Side-chain replacements in a minibinder against a bacterial DjlA N-terminal domain protein

A tyrosine on a target helix, with methionine and leucine side chains nearby and acidic residues further along, marked the site studied on this bacterial co-chaperone DjlA N-terminal domain-containing protein. All structures and binding effects were computed, and none was measured.

Target sequence: MITLIKKMFQGGEKEKQASFTDSEMKKRIAACVLLLEVAHADDECSPAEMAHIVETVKARFALSQAYATELLELADRERRNSVDLWQFTNYLNQKLSKDEKMAVLEDVWRIIFVDGHLEMHEDHLAHKLANLLQLTHKELIDVKLKAKAGG

Starting binder, 63 residues: SEARREAEEIVREARLFRFRQVHEAQEAGGFSNEEIDALVIELRGKVREVREELEKAVAEAEQ

Computed backbone of the complex, before any changes:
Amino acid sequence: MITLIKKMFQGGEKEKQASFTDSEMKKRIAACVLLLEVAHADDECSPAEMAHIVETVKARFALSQAYATELLELADRERRNSVDLWQFTNYLNQKLSKDEKMAVLEDVWRIIFVDGHLEMHEDHLAHKLANLLQLTHKELIDVKLKAKAGG
Amino acid sequence: SEARREAEEIVREARLFRFRQVHEAQEAGGFSNEEIDALVIELRGKVREVREELEKAVAEAEQ
Repeated sequence: MITLIKKMFQGGEKEKQASFTDSEMKKRIAACVLLLEVAHADDECSPAEMAHIVETVKARFALSQAYATELLELADRERRNSVDLWQFTNYLNQKLSKDEKMAVLEDVWRIIFVDGHLEMHEDHLAHKLANLLQLTHKELIDVKLKAKAGG
Repeated sequence: SEARREAEEIVREARLFRFRQVHEAQEAGGFSNEEIDALVIELRGKVREVREELEKAVAEAEQ
């Protein structure tokens, strides 16, 4: 066990760290968790929703396809291992500006609109996320209208 | 079991390390999308090997 781990992770001590040490990495993971939570609101993420999330993440963070795919897979594992969304929204509140949080919420709305239909459960989740991100109702509606107008 | 929990944490740490490597390569620049893809494929293979060895060790410890 230990010999295999050493063989796989040969290198400096930093390569064996168990925690996130890069603020940008953590911000991206937390934001993606929120997007994935919306996409899984009814326990199913359609291929169209997933494709849209990948493109949204690539555009938002200026990422390659491979990086965006790895980011979303990691974020989904972190989402499944979490008891609730608070740890992710709390981190975003500490690290993001209001404008950056509004951009995340705008992306949330774009995911909700992928099928052209707004479900009551998705609308409720968007309002919950706005509250957790400490955004006003006006700010939530402003980004909703922006997402409808297209990106 | 304690062995299973430790193995799961090690795999989680390996996935985080993989992502950090991909993140650093992306942020450094000078790598094509094809080069990033190749790095991802290689690191996924290494994490899979770790996971498979840990599953085997956990199964032996739980016997």

In the starting model, the binder's first helix placed Phe19, His23 and Gln26 against target Tyr67, while its second helix reached target Glu70 through Val40 and Arg44. Replacements refer to the binder. Each design was built on and compared with the baseline, the best sequence up to that point.

The sequence containing p.Val40Asn was predicted to bind more loosely. Val40 had rested against target Glu70, whereas the variant could not be placed reliably on the target. A polar amide may be a poor substitute for valine's compact nonpolar surface.

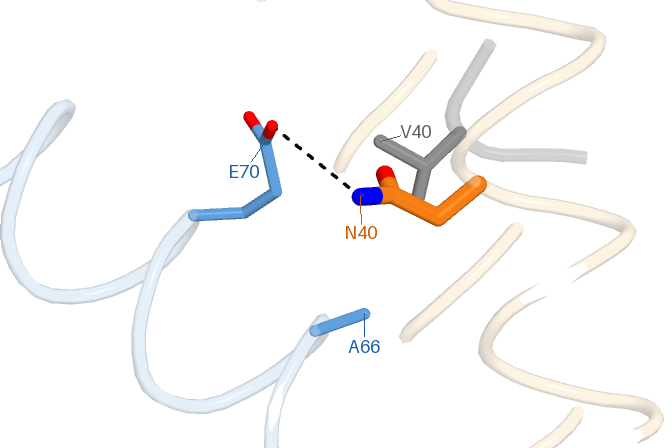
The p.Val40Asn replacement near target Ala66 and Glu70, with the old side chain gray, the new one orange and target residues blue. Each close-up shows one of several predicted models, with close polar atoms joined by dashes; the text goes by what most predictions agree on, which may be fewer bonds.

Following p.Glu49Asp, predicted binding was essentially unaltered, and the baseline was kept. Neither acid at this second-helix position touched the target consistently. Contacts appeared elsewhere, from binder Gln26 to target Leu63 and from binder Asp37 to the backbone of target Ala66, without evident benefit.

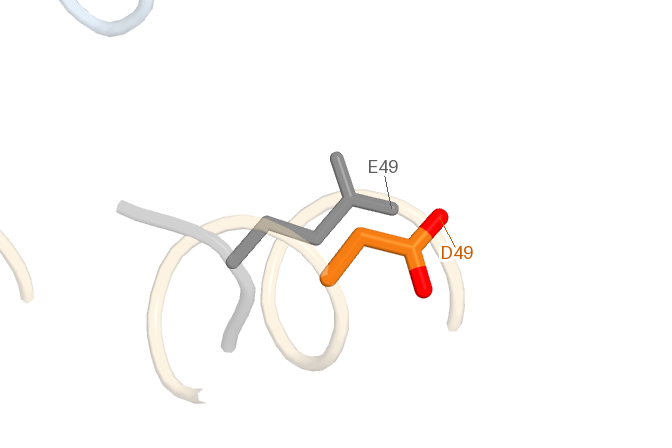
The p.Glu49Asp replacement, with no target residue close enough to draw.

For p.Arg12Ile/p.Leu54Phe, computed binding stayed about level, and the pair was not adopted. Ile12 gave up the first helix's salt bridge to target Glu78, and position 54 remained out of contact. The binder shifted, with its Leu16 gaining target Leu4 and its Phe17 leaving target Phe9. The bridge may have been dispensable, or its loss offset.

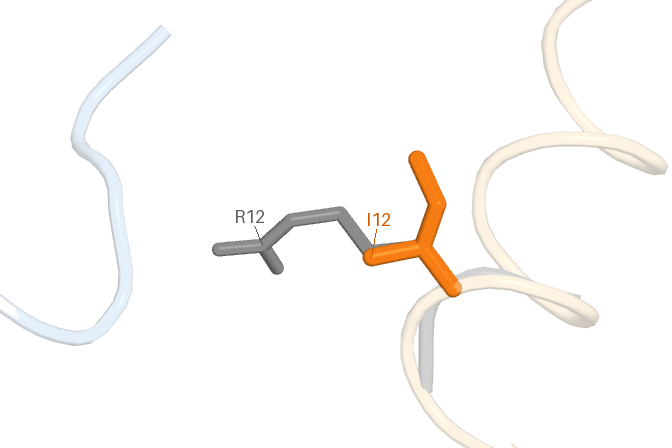
The p.Arg12Ile replacement, with the old binder laid onto the new pose and no target residue within drawing range.

Introduced into the baseline, p.Phe17Pro/p.Phe19Tyr produced a predicted loss in binding. Phe17 had contacted target Phe9, and Phe19 had lain among target Met25, Ile29, Tyr67, Glu70, Leu71 and Leu74. No dependable arrangement emerged for the variant. Proline could have disrupted the first helix and the hydroxyl could have disturbed a largely nonpolar pocket, but these effects were not separated.

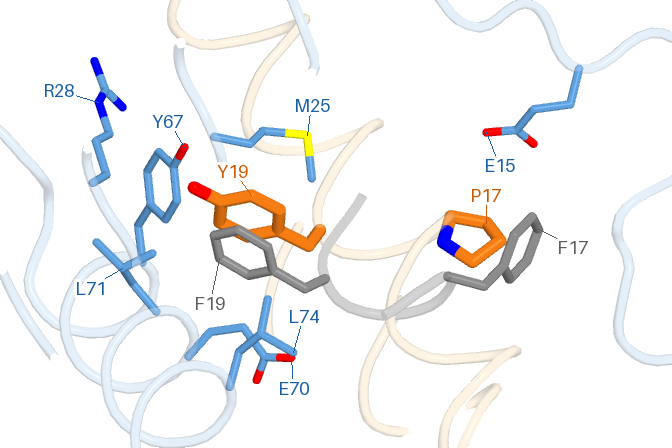
The p.Phe17Pro/p.Phe19Tyr replacements, with target residues including Met25, Tyr67, Leu71 and Leu74.

The p.Gln26His variant was expected to bind much more strongly, and it became the baseline. Gln26 had hydrogen-bonded to target Ser64 and leaned on Tyr67. His26 kept the Tyr67 contact, added Leu63 and bonded to the Ser64 backbone, although binder Phe17 lost target Phe9. A flat ring capable of hydrogen bonding probably suited this junction of loop and helix better than a flexible amide.

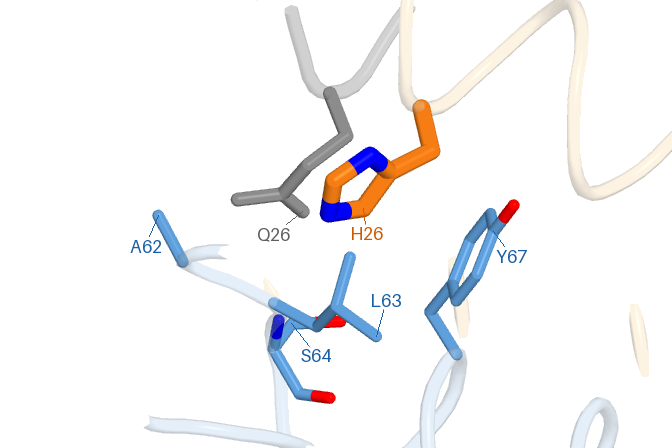
The p.Gln26His replacement beside target Ala62, Leu63, Ser64 and Tyr67.

The sequence containing p.Val40His was predicted to bind far more loosely. His40 touched target Ala66, Thr69 and Glu70 and hydrogen-bonded to Glu70, but the binder moved. Binder Arg20 lost a salt bridge to target Asp22, His23 lost a bond to the target Thr21 backbone, and His26 switched from the backbone of target Ser64 to that of Ala62. As with asparagine, a larger, more polar residue seemed to fit poorly here.

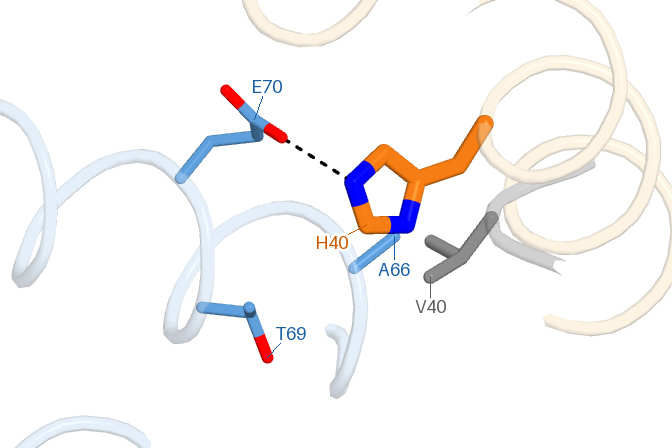
The p.Val40His replacement against target Ala66, Thr69 and Glu70.

Following p.Glu27Pro/p.Val50Ile, predicted binding was greatly reduced, and the binder's position was uncertain. Glu27 had formed a salt bridge with target Arg28, while Val50 had made no lasting contact. Proline removes the charge and strains a helix, making it the likelier cause, though it was not tested alone.

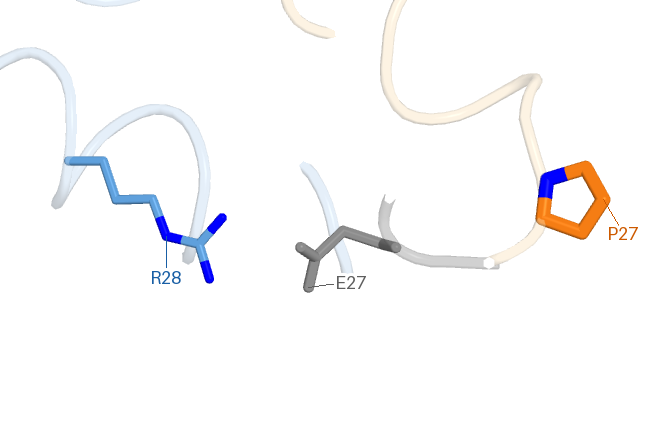
The p.Glu27Pro replacement near target Arg28, with the variant laid onto the earlier pose.

For p.Phe19Arg/p.Val40Ala, computed binding fell steeply, and no reliable complex was obtained. The pair put a charge where Phe19 had filled the nonpolar pocket and trimmed the side chain resting on target Glu70. Either change could have contributed.

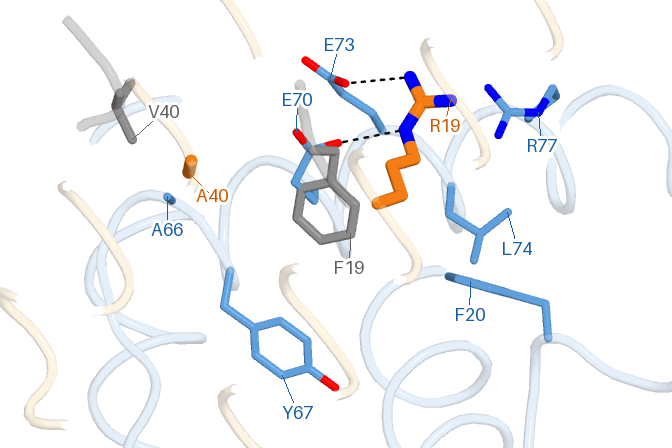
The p.Phe19Arg/p.Val40Ala replacements, with target residues including Ala66, Tyr67, Glu70 and Leu74.

Introduced into the baseline alone, p.Phe19Tyr produced a large predicted loss in binding. Tyr19 retained most pocket contacts and hydrogen-bonded to target Tyr67, but no longer reached Ile29. The binder shifted, and its His23 stopped packing against target Tyr67 while its His26 lost the target Ser64 backbone. Together with the arginine variant, this suggested a pocket intolerant of polar groups.

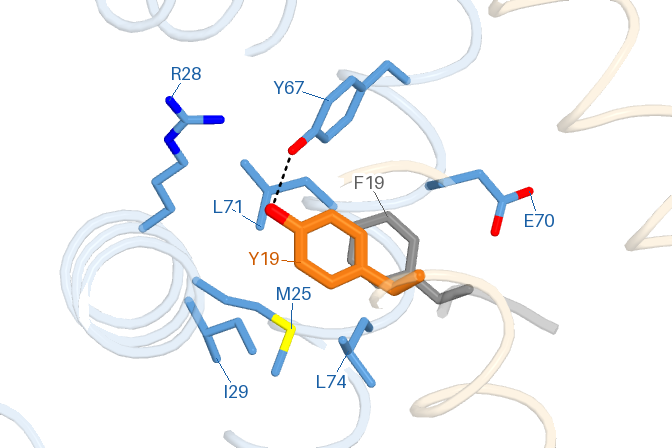
The p.Phe19Tyr replacement among target Met25, Ile29, Tyr67, Leu71 and Leu74.

The p.Glu13Leu/p.Glu24Arg variant was expected to bind more strongly, and both replacements were carried forward. Position 13 had no stable contact before or after. Binder Glu24 had only grazed target Thr21, whereas Arg24 formed a salt bridge with target Asp22, and a shift brought binder Glu27 against target Thr21. Reversing the charge beside an acidic loop offered a plausible explanation, although neither replacement was isolated.

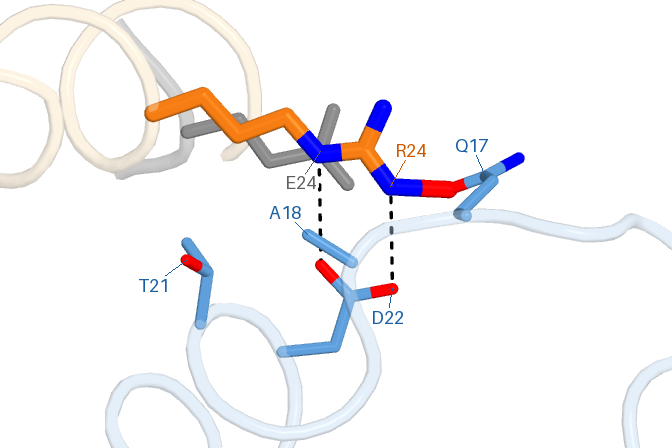
The p.Glu24Arg replacement near target Gln17, Thr21 and Asp22.

The sequence containing p.Glu27Asp was predicted to bind more loosely. Asp27 preserved the salt bridge with target Arg28 but lost the contact with Thr21. Charge alone was apparently insufficient, and glutamate's longer reach or greater helix preference may have mattered.

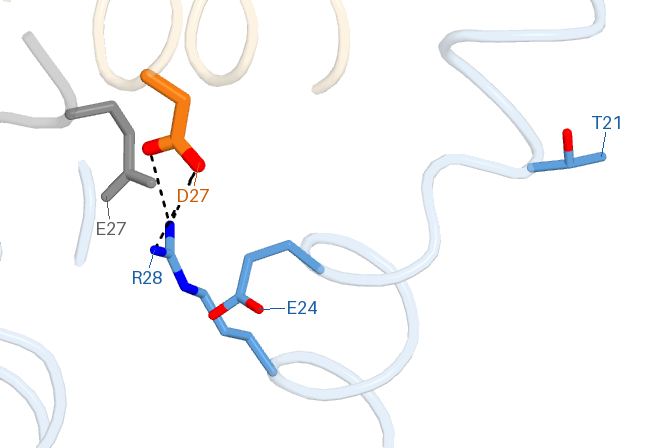
The p.Glu27Asp replacement with target Thr21, Glu24 and Arg28.

Following p.His23Gln, predicted binding was sharply reduced. His23 had nestled among target Thr21, Glu24, Met25 and Tyr67, hydrogen-bonding to Tyr67 and the Thr21 backbone. Gln23 retained only Met25. In the displaced complex, binder Phe19, Arg24 and Glu27 lost target Ile29, Asp22 and Thr21, respectively. The ring therefore appeared to hold its neighbors in register.

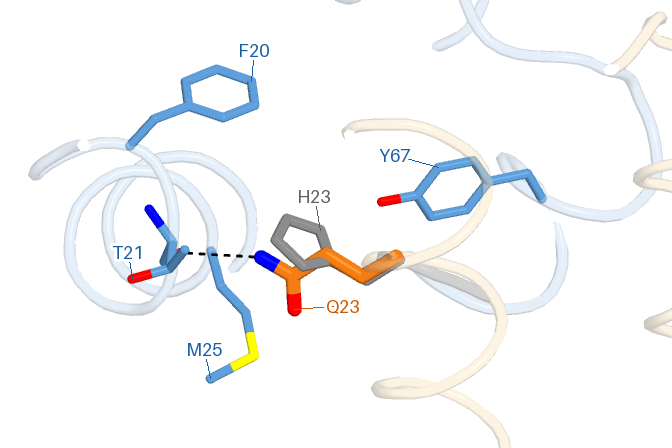
The p.His23Gln replacement near target Thr21, Met25 and Tyr67, with the old binder laid onto the new pose.

For p.Glu9Phe, computed binding dropped markedly, and the complex could not be modelled with confidence. Glu9, early in the first helix, had made no persistent target contact, so the contacts did not explain this result.

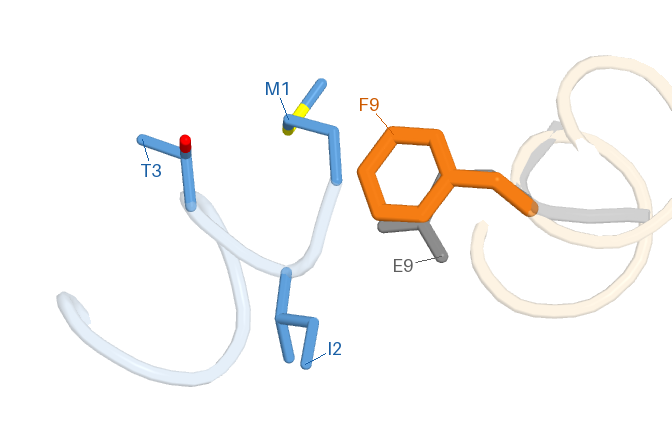
The p.Glu9Phe replacement near target Met1, Ile2 and Thr3, with the variant laid onto the earlier pose.

Introduced into the baseline, p.Arg20Ala/p.Leu43Met produced a predicted gain in binding, and the pair was retained. Arg20 had lain against target Asp22 and Met25, while Ala20 met target Phe20 and Met25. Met43 reached target Glu70, which Leu43 had not. As the binder resettled, its Leu13 met target Phe9 and Gln17, and its Arg15 replaced Arg18 in pairing with target Glu70. Binder Phe19 lost target Ile29, and His23 its bond to the target Thr21 backbone. Alanine may have made room for the target's aromatic ring, but methionine could also have contributed.

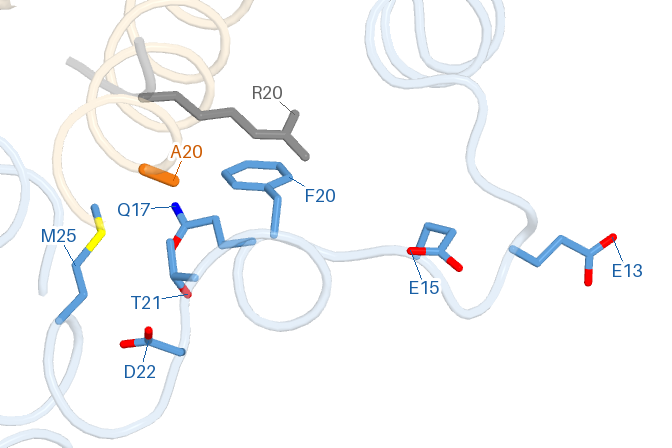
The p.Arg20Ala replacement, with target residues including Phe20, Asp22 and Met25.

The p.Ile36Leu/p.Arg44Tyr variant was expected to bind much more weakly. Leu36 contacted target Tyr67 as Ile36 had. Tyr44 touched and hydrogen-bonded to target Glu70, but Arg44's salt bridges to Glu70 and Glu73 were gone. Binder Leu13 and Val40 also lost target Phe9 and Glu70, respectively. Removing a positive charge from this acidic patch was the more probable cause, though an effect of Leu36 was not excluded.

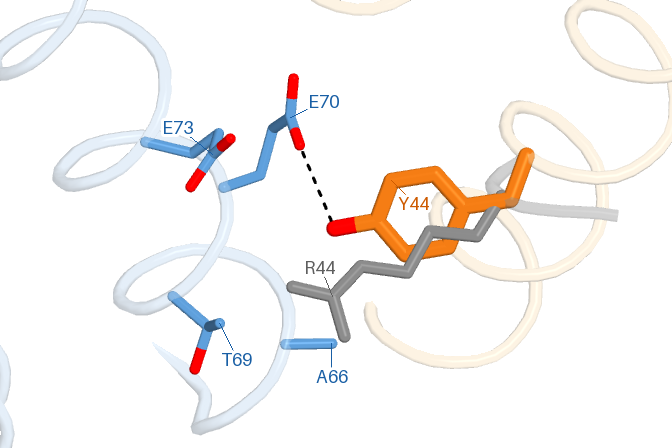
The p.Arg44Tyr replacement facing target Ala66, Thr69, Glu70 and Glu73.

The sequence containing p.Glu53Leu was predicted to bind far more loosely, with no trustworthy placement on the target. Glu53, on the second helix, had no consistent target partner, and the contacts offered no explanation.

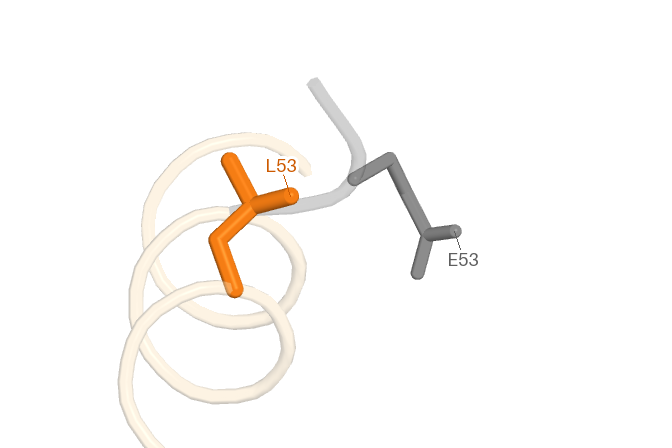
The p.Glu53Leu replacement, with the variant laid onto the earlier pose and no target residue near enough to draw.

The best design overall carried p.Glu13Leu/p.Arg20Ala/p.Glu24Arg/p.Gln26His/p.Leu43Met. Its interface was modelled with confidence, and its predicted binding far exceeded that of the starting binder.

Final sequence: SEARREAEEIVRLARLFRFAQVHRAHEAGGFSNEEIDALVIEMRGKVREVREELEKAVAEAEQ

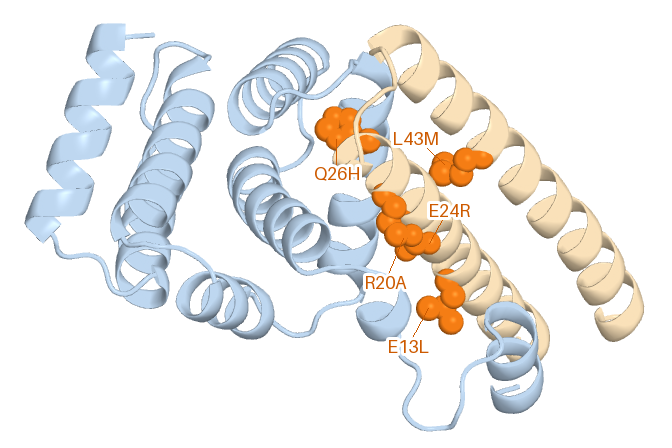
The final complex, with the target pale blue, the binder pale orange and side chains differing from the start as orange spheres.

The predictions favored a ring-rich core around target Tyr67: a nonpolar phenylalanine at binder position 19, also contacting target Met25, Leu71 and Leu74, and histidine rather than glutamine at binder positions 23 and 26. Beside this core, binder Leu13, Leu16, Phe17 and a small Ala20 covered target Phe9 and Phe20. On the second helix, a compact valine was preferred at position 40, with Met43 joining it against target Glu70.

Around the edge, the predictions favored complementary charges, with binder Glu27 facing target Arg28 and binder Arg44 facing target Glu70 and Glu73. Binder Arg24 also suited the target's acidic loop, although in the final model it bonded to the target Phe20 backbone instead of Asp22. Support for positions 13, 20, 24, 43 and 44 came only from paired replacements. The models argued against polar groups at binder positions 19 and 40, a shorter acid at 27, proline within the first helix, and large nonpolar residues in place of Glu9 or Glu53. A new hydrogen bond did not improve predicted binding when it came with displacement of the core contacts.